Shaping a nanobody to a sulfur carrier protein

A protein surface that mixes charged and nonpolar side chains poses a problem of solvation. Covering the nonpolar groups is favorable, but every charge or backbone amide that loses its water needs some compensation. The target here, the bacterial molybdopterin synthase sulfur carrier subunit, presents such a surface where a strand, a helix and their adjoining loops meet. The binder is a nanobody of 125 residues. All structures and binding effects described here are inferred by computation, and none is observed in an experiment.

Target sequence: MKITVRLFASYREIVGQTRLDVEVPEGATAGDLLRMFVERYPRLGDLAGGTLLAVNRDYAGAETQLRESDEVAFVPPVSGGAGG

Starting nanobody: QVQLQESGGGLVQAGGSLRLSCTTSGFTAGIYRLSWFRQAPGEEREFVGAIESYRGRTDYADSVKGRFTISRDNAKNTFYLQMNSLKTEDTAVYYCAAALFRIVGRYDEDEPLYWGQGTQVTVSS

Modelled complex:
């Protein structure tokens, strides 16, 4: 299924783009997508624990199942706390 | 961590058949595409075929089309390469490689893959 990923702040800086269209397995969740990105871009690993997820401009839990053409954003929290 | 392990390689006579397995672990989100590659001595690694996780779409190199078939068993987290009508030129180390997702457009050739260690296939005349 095709997903649009929007990248902000340090995610944008590490990945090198503000937006990517990606193809992912059917049944992937928003949390799965973040894990896929951390495996692809290891520098994101320091940020992942504090990341907020939005699906179609609504905050979403990691368990939120994605659909064809969904837009997912990785958003760092306002007060910084690296993942852990 | 994500891991891939090939098995099922060995010696086989020309015209024979062999089935390779690729067992996957640590892919909590699943695998978008599983590919098979091979590398013969003194040659560059070449694409053999791939299967997408959704609907089982497959793609094959022209040199193996009609002889090789890729399949999967989701319950066992295992992908298979069935090799029929083997030729001596099929002799190579066979690798499976997984992509978690594909970046649409120009980046698919630069997409990072997770690689297995390889399994030797030797086809005797």
């Amino acid at each position: 299924m095709k997903i649009t990923v929007r990248l902000f702040a340090s995610y944008r800086e590490i990945v090198g783009q503000t937006r990517l269209d990606v193809e992912v397995p059917e049944g992937a969740t928003a949390g799965d997508l973040l894990r896929m990105f951390v495996e692809r871009y290891p520098r994101l690993g320091d940020l992942a624990g504090g990341t907020l997820l939005a699906v179609n401009r609504d905050y979403a839990g990691a368990e939120t199942q994605l659909r064809e053409s969904d837009e997912v954003a990785f958003v760092p929290p306002v007060s910084g706390g690296a993942g852990g | 961590q994500v891991q891939l392990q090939e098995s099922g390689g060995g010696l086989v006579q020309a015209g024979g058949s062999l089935r390779l397995s690729c067992t996957t672990s640590g892919f909590t989100a699943g695998i978008y595409r599983l590919s098979w590659f091979r590398q013969a001595p003194g040659e560059e690694r070449e694409f053999v075929g791939a299967i997408e996780s959704y609907r089982g779409r497959t793609d094959y190199a022209d040199s193996v089309k009609g002889r090789f078939t890729i399949s999967r068993d989701n319950a066992k987290n295992t992908f298979y390469l069935q090799m029929n009508s083997l030729k001596t030129e099929d002799t190579a180390v066979y690798y499976c490689a997984a992509a978690l997702f594909r970046i649409v457009g120009r980046y698919d050739e630069d997409e990072p893959l997770y690689w297995g260690q390889g399994t030797q296939v030797t086809v005797s005349s």

Residues are numbered sequentially along each chain, without an antibody numbering scheme. Each variant is made from the current lead, the best design up to that point, and is compared with it. Substitutions are always in the nanobody.

F101A reduces a phenylalanine in CDR3, the third binding loop, to a methyl side chain. The starting design cannot be placed reliably on the target, so the ring has no assignable contacts. The predicted effect of F101A on binding is an impairment. The variant cannot be placed either, which leaves the loss without a structural explanation, and the starting design remains the current lead.

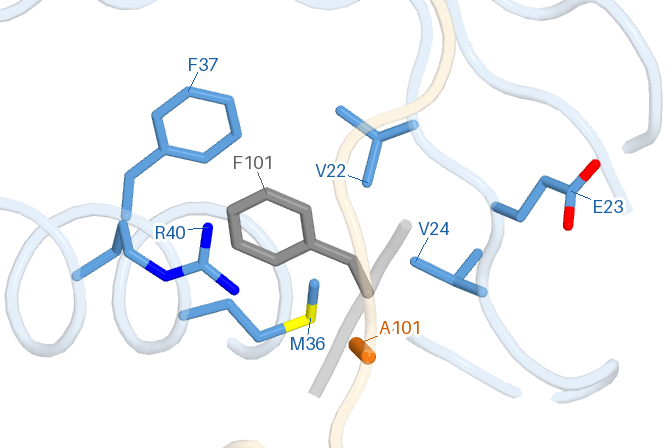
F101A is shown near target V22, M36, F37 and R40, with the old side chain gray, the new one orange and the target residues blue. Dashes in these pictures mark polar contacts in a single prediction; a bond that most other predictions lack is treated as absent in the text.

F101L exchanges the same ring, its partners still unknown, for a branched aliphatic group. With F101L, the computed affinity for the target falls. No dependable pose emerges, but the result suggests that hydrophobic character alone is not enough at this position. Phenylalanine stays.

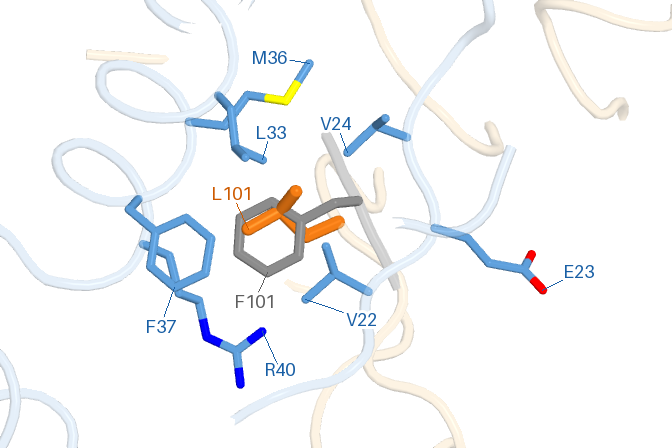
F101L is shown near target V22, L33, M36, F37 and R40.

F101A+L113D pairs the alanine with a change from leucine to aspartate later in CDR3. Neither original residue has known contacts. The predicted affinity of F101A+L113D is compromised, and the pair is set aside. The binding geometry remains uncertain, and since F101A is unfavorable by itself, the result says little about L113D.

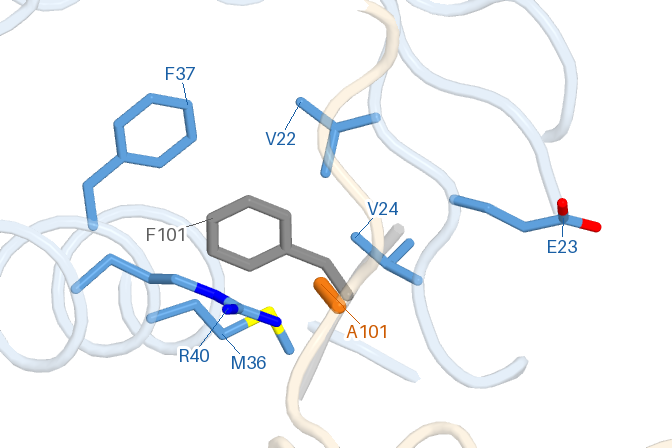
The F101A substitution of this pair is shown near target V22, M36, F37 and R40.

R33L+P112Y removes a positive charge from CDR1 and replaces a CDR3 proline with tyrosine, again at positions with no assignable partners. In the R33L+P112Y variant, the modelled association with the target is stronger than in the current lead. The complex now has a credible pose, although neither L33 nor Y112 of the binder makes steady contact with the target. The benefit may be indirect, perhaps through loop conformation, and it cannot be divided between the substitutions. Both are carried forward.

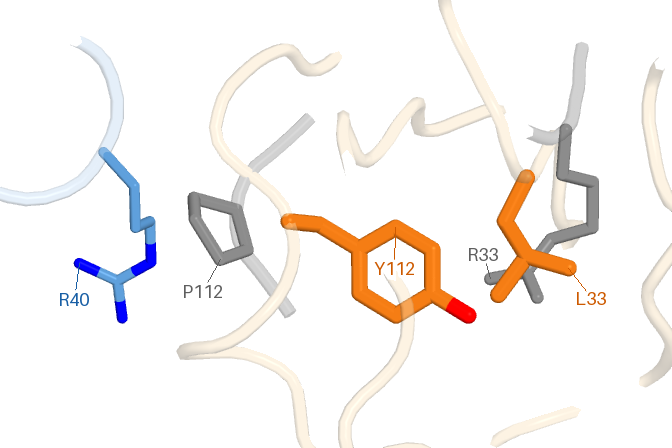
R33L+P112Y is shown with target R40.

Here F101A is examined in the new background, where the ring lies against target V22, M36, F37 and R40. Predicted binding is greatly diminished by it, and the pose becomes uncertain again. The phenyl group appears to bridge the target's strand and helix, covering nonpolar surface that a methyl group cannot span. The current lead keeps F101.

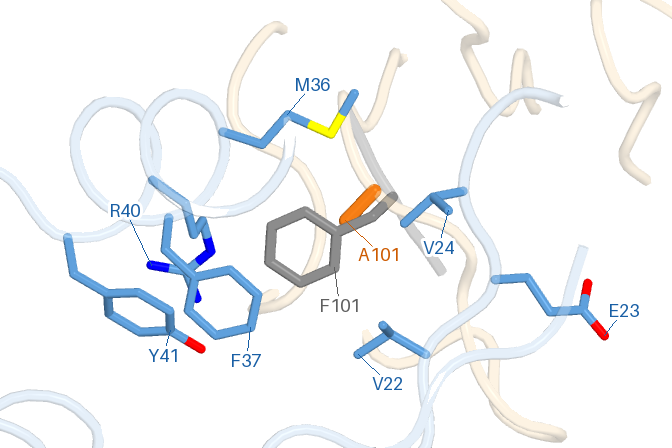
F101A is overlaid on the current lead's pose, with target V22, M36, F37, R40 and Y41.

R102H alters the next residue of CDR3. The arginine forms a salt bridge with target E23, rests against it, and shares a hydrogen bond with it between the two backbones. For binding to the target, R102H is a predicted improvement, and it is adopted. Histidine keeps the backbone bond and the packing but gives up the salt bridge. An exposed ion pair may repay little of the cost of desolvating and ordering a long, flexible arginine.

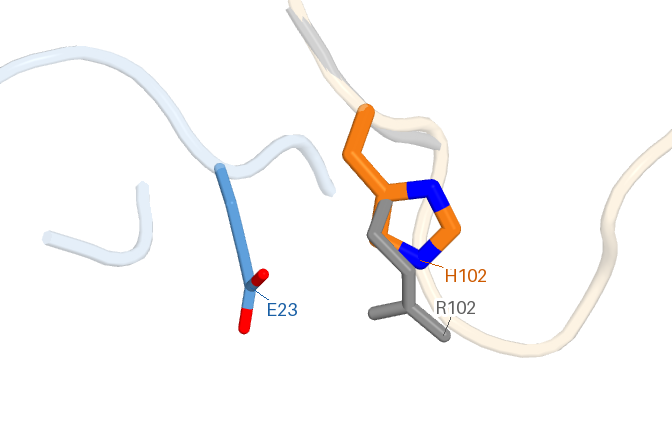
R102H is shown beside target E23.

L113D, now made alone, replaces a leucine that lies against E39 and R40 on the target helix. With L113D, the predicted affinity rises. Aspartate still touches both residues and adds a salt bridge to R40, a plausible advantage over a hydrocarbon beside a charged group. The loop also adjusts: binder F101 and E111 gain backbone hydrogen bonds to R40 as D110 loses one, and binder I103 meets target L20 as V104 leaves target V22. D113 joins the current lead.

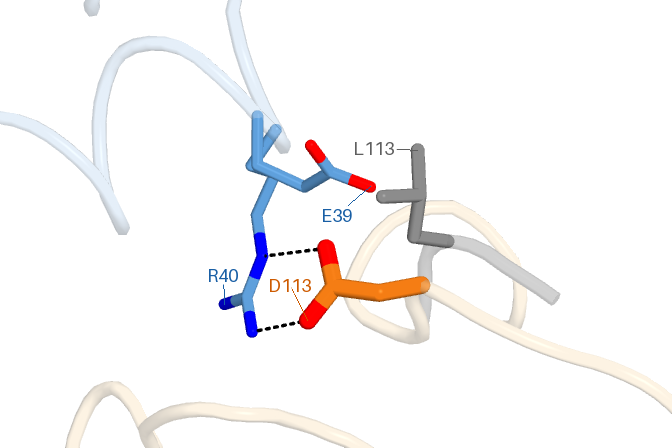
L113D is shown beside target E39 and R40.

F101A is next made in this design, where the phenylalanine contacts target V22, M36, F37 and R40 and its backbone bonds to R40. The computed affinity of F101A is severely compromised. Alanine keeps the backbone bond but packs only against target V24. Binder L100 loses its contacts with target M36 and E39, and the D113 salt bridge disappears. New contacts from binder Y32, H102 and I103 evidently do not compensate, which suggests that the ring also holds its neighbors against the helix. The variant is discarded.

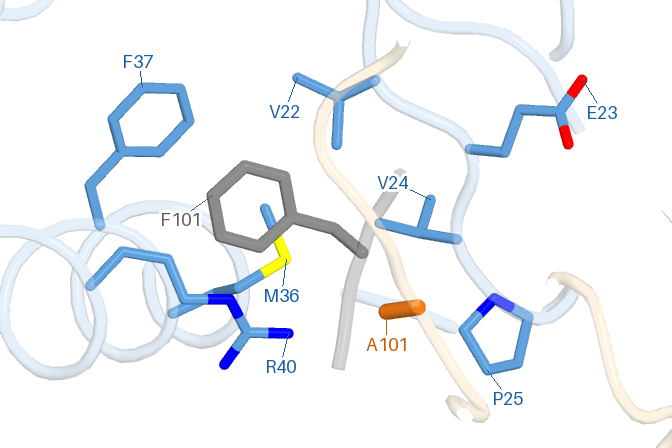
F101A is shown with target V22, V24, M36, F37 and R40.

H102S puts a small polar residue in place of the histidine that leans on target E23 and pairs with its backbone. In the H102S variant, binding is predicted to be weaker than in the current lead, so histidine is retained. Only the backbone hydrogen bond survives. Serine may be too small to shield that bond from water or to steady this stretch of the loop.

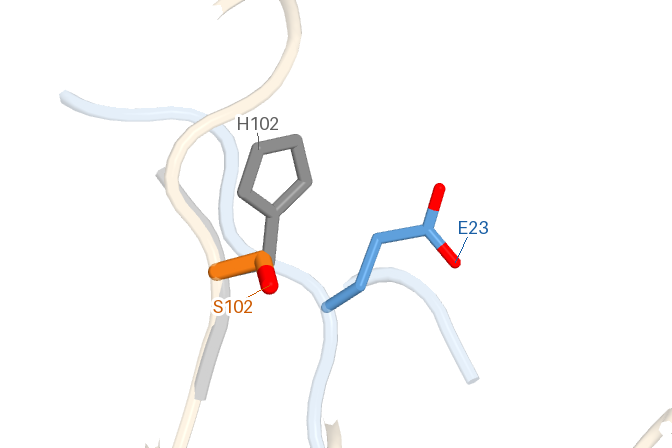
H102S is shown beside target E23.

Here I103Y is examined, at a CDR3 position where isoleucine touches L20 of the target strand. Modelled binding is sharply diminished by it. Tyrosine contacts target L20 and V22 and forms a hydrogen bond to target Y41, so the contacts alone do not explain the loss. The larger ring may strain the loop or crowd a space better suited to isoleucine, which is kept.

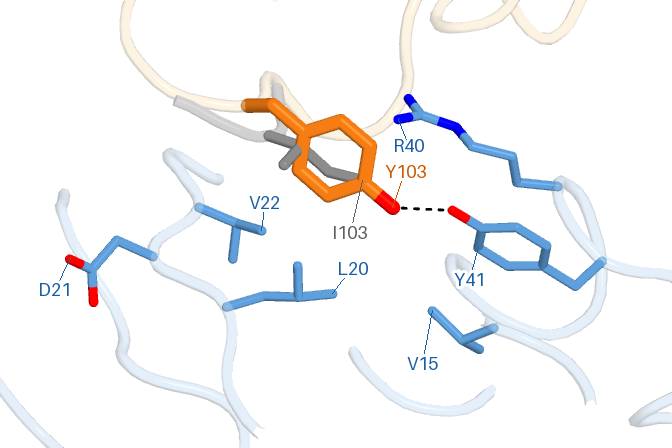
I103Y is shown with target L20, V22 and Y41.

F101G removes the entire side chain that sits among target V22, M36, F37 and R40. The expected effect of F101G on binding is a large impairment, and the variant is dropped. It has no reliable placement on the target. Glycine offers nothing to cover the nonpolar patch and probably makes the loop more mobile as well.

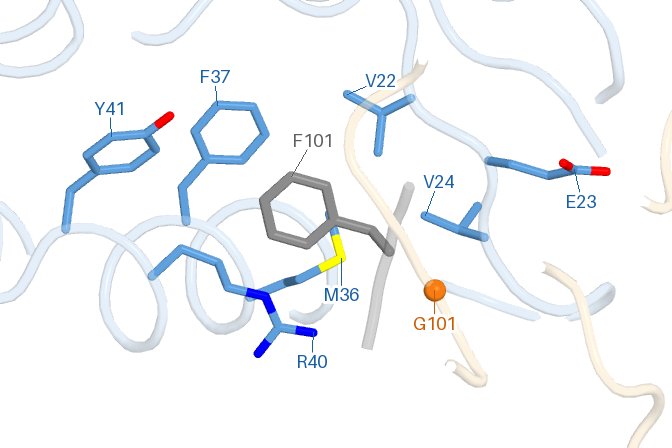
F101G is shown with target V22, M36, F37 and R40.

A99D+F101L introduces a carboxylate where alanine only grazes target R40, and a leucine where the ring meets target V22, M36, F37 and R40. With A99D+F101L, the predicted affinity falls steeply, and no trustworthy pose remains. Leucine may fit the patch poorly, in keeping with its earlier result, and aspartate may be hard to accommodate at the base of CDR3. Their shares cannot be separated here, and neither is kept.

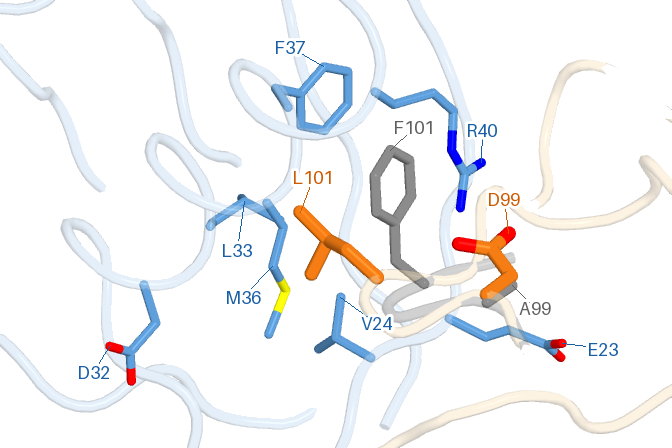
A99D+F101L is overlaid on the current lead's pose, with target M36, F37 and R40.

Y32Q changes a CDR1 tyrosine that lies along target E23, V24 and P25 and forms a hydrogen bond to E23. The predicted affinity of Y32Q is compromised. Glutamine touches the same residues without that bond. Binder Y54 gains contacts with target K2, E23 and E68, while binder L100 loses target M36 and E39, and binder Y114 loses its hydrogen bond to E39. The pattern suggests a tilt away from the helix when the broad ring is absent. Y32 stays.

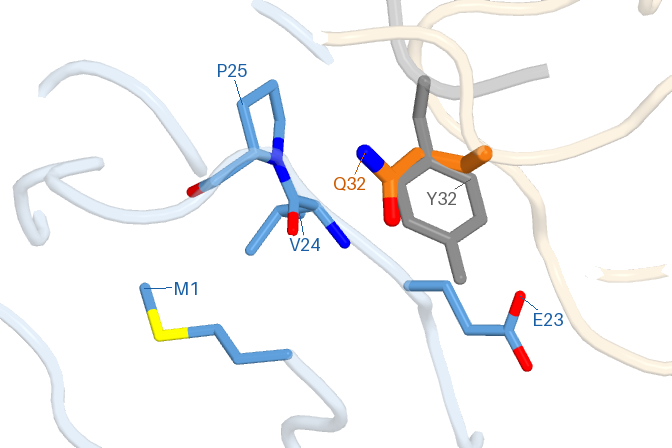
Y32Q is shown with target E23, V24 and P25.

F101P places proline at the position that contacts target V22, M36 and F37 and both touches and bonds to R40. In the F101P variant, the computed association is far weaker than in the current lead, which stands. The complex has no well-defined geometry. Proline lacks the reach of a phenyl group, and its restricted backbone may also distort the loop.

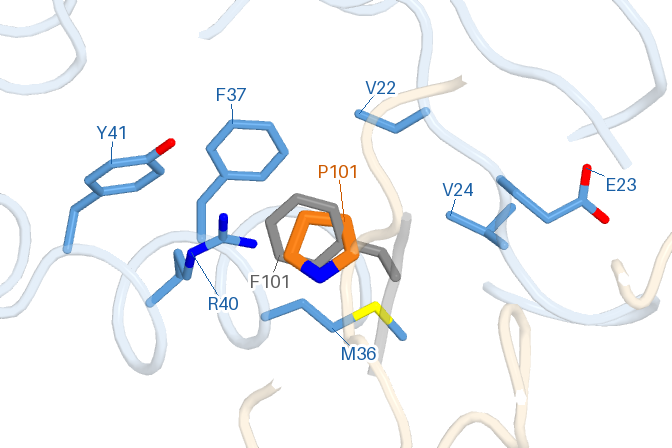
F101P is shown with target V22, M36, F37 and R40.

Here V104L+D113S is examined. The valine pairs with the backbone of target D21 and touches D21 and E23, while the aspartate lies against target E39 and forms a salt bridge with R40. Predicted binding is diminished by the pair. Leucine keeps the backbone bond and extends its contacts to target K2 and V22, but serine only brushes the helix. The backbone bond to R40 returns to binder D110 at the expense of those from F101 and E111, and H102 no longer packs against E23. The lost salt bridge is a plausible cause, although neither substitution is isolated. Both are left behind.

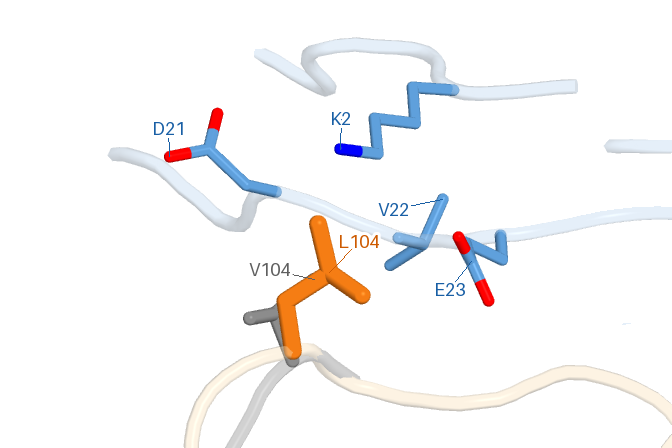
The V104L substitution of this pair is shown with target K2, D21, V22 and E23.

V104Y puts an aromatic ring in place of the same valine, beside target D21 and E23. For binding to the target, V104Y is predicted to be a large impairment. The backbone bond to D21 persists, but tyrosine makes none of valine's packing contacts, and binder H102 loses its packing against E23. A compact, beta-branched residue probably fits better where two backbones run close together, and valine is retained.

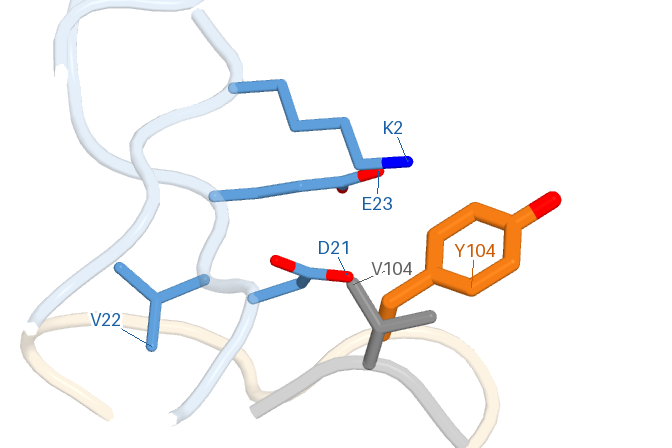
V104Y is shown with target K2, D21, V22 and E23.

H102M substitutes a flexible thioether for the histidine that touches target E23 and bonds to its backbone. With H102M, the computed affinity rises, and methionine enters the current lead. Like serine, it keeps only the backbone bond, so packing against E23 cannot explain the ranking at this position. Elsewhere, binder A29 reaches target M36, V104 loses contact with E23, and binder E52 no longer sits close to the like charge of E23. Reduced repulsion may help, and the series as a whole is consistent with a preference for a sizeable, uncharged side chain at 102.

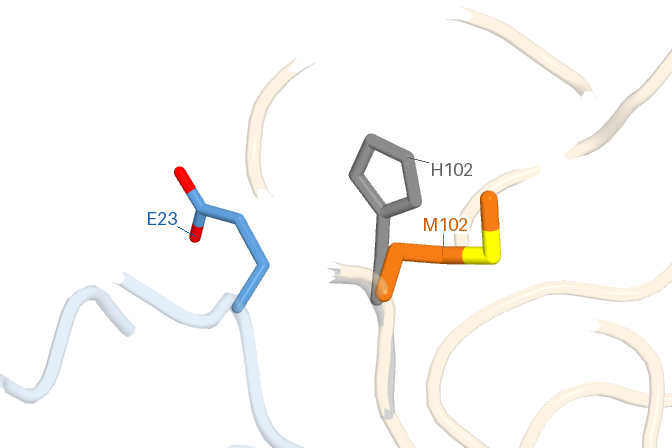
H102M is shown beside target E23.

E111D shortens a CDR3 glutamate that engages target R40 through both a salt bridge and a backbone hydrogen bond. The predicted affinity of E111D is improved, and the substitution is kept. Aspartate retains only the backbone bond, and the contacts of binder A29 with target M36 and of binder Y54 with target E26 also lapse. These changes do not account for the gain, though a shorter side chain may cost less to hold in place.

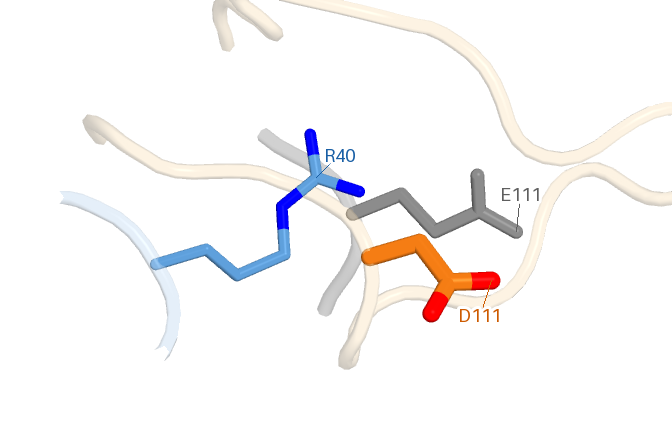
E111D is shown beside target R40.

D111T removes the charge from that aspartate, whose only contact is its backbone bond to target R40. In the D111T variant, modelled binding is weaker than in the current lead, so aspartate stays. Threonine preserves the bond, and binder Y32 gains a hydrogen bond to target E23, leaving no obvious cause among the contacts. A negative charge near R40 may help without a direct salt bridge, or branching may suit this part of the loop poorly.

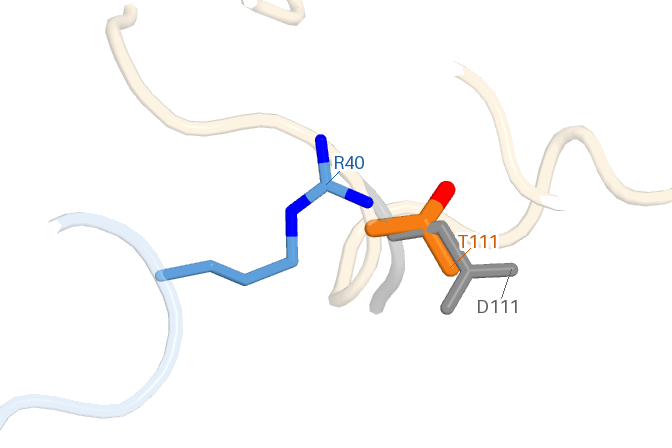
D111T is shown beside target R40.

The best design of the series is therefore R33L+R102M+E111D+P112Y+L113D. It is predicted to bind far better than the starting nanobody, and its interface is modelled with confidence.

Final nanobody: QVQLQESGGGLVQAGGSLRLSCTTSGFTAGIYLLSWFRQAPGEEREFVGAIESYRGRTDYADSVKGRFTISRDNAKNTFYLQMNSLKTEDTAVYYCAAALFMIVGRYDEDDYDYWGQGTQVTVSS

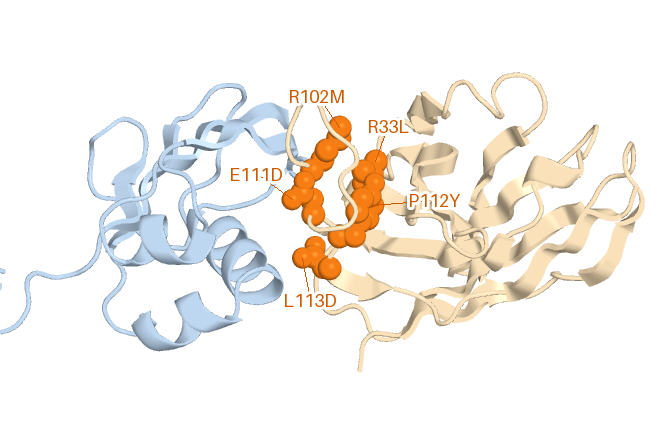
The whole final complex is shown with the target pale blue, the binder pale orange and the side chains that differ from the start as orange spheres.

Against this target, the predictions favor a CDR3 that spans strand and helix. Its anchor is F101, set among target V22, M36, F37 and R40, with binder L100 alongside on M36 and E39. Binder positions 102 and 104 pair with the backbones of target E23 and D21, and this segment does best with methionine at 102, isoleucine at 103 against target L20, and valine at 104. Near target R40, aspartate is preferred at both 111 and 113, the first bonding through its backbone and the second forming a salt bridge. At the rim, binder Y32 covers target E23 to P25, while binder Y54, R55 and Y114 meet target P25, E26 and E39, respectively. Binder L33 and Y112 are favored as a pair, apparently in a supporting role.

The predictions argue against smaller or nonaromatic residues at 101, tyrosine at 103 or 104, serine at 102, glutamine at 32 and threonine at 111. They also caution against choosing a residue merely because it makes a salt bridge, since at both 102 and 111 the favored side chain does without one.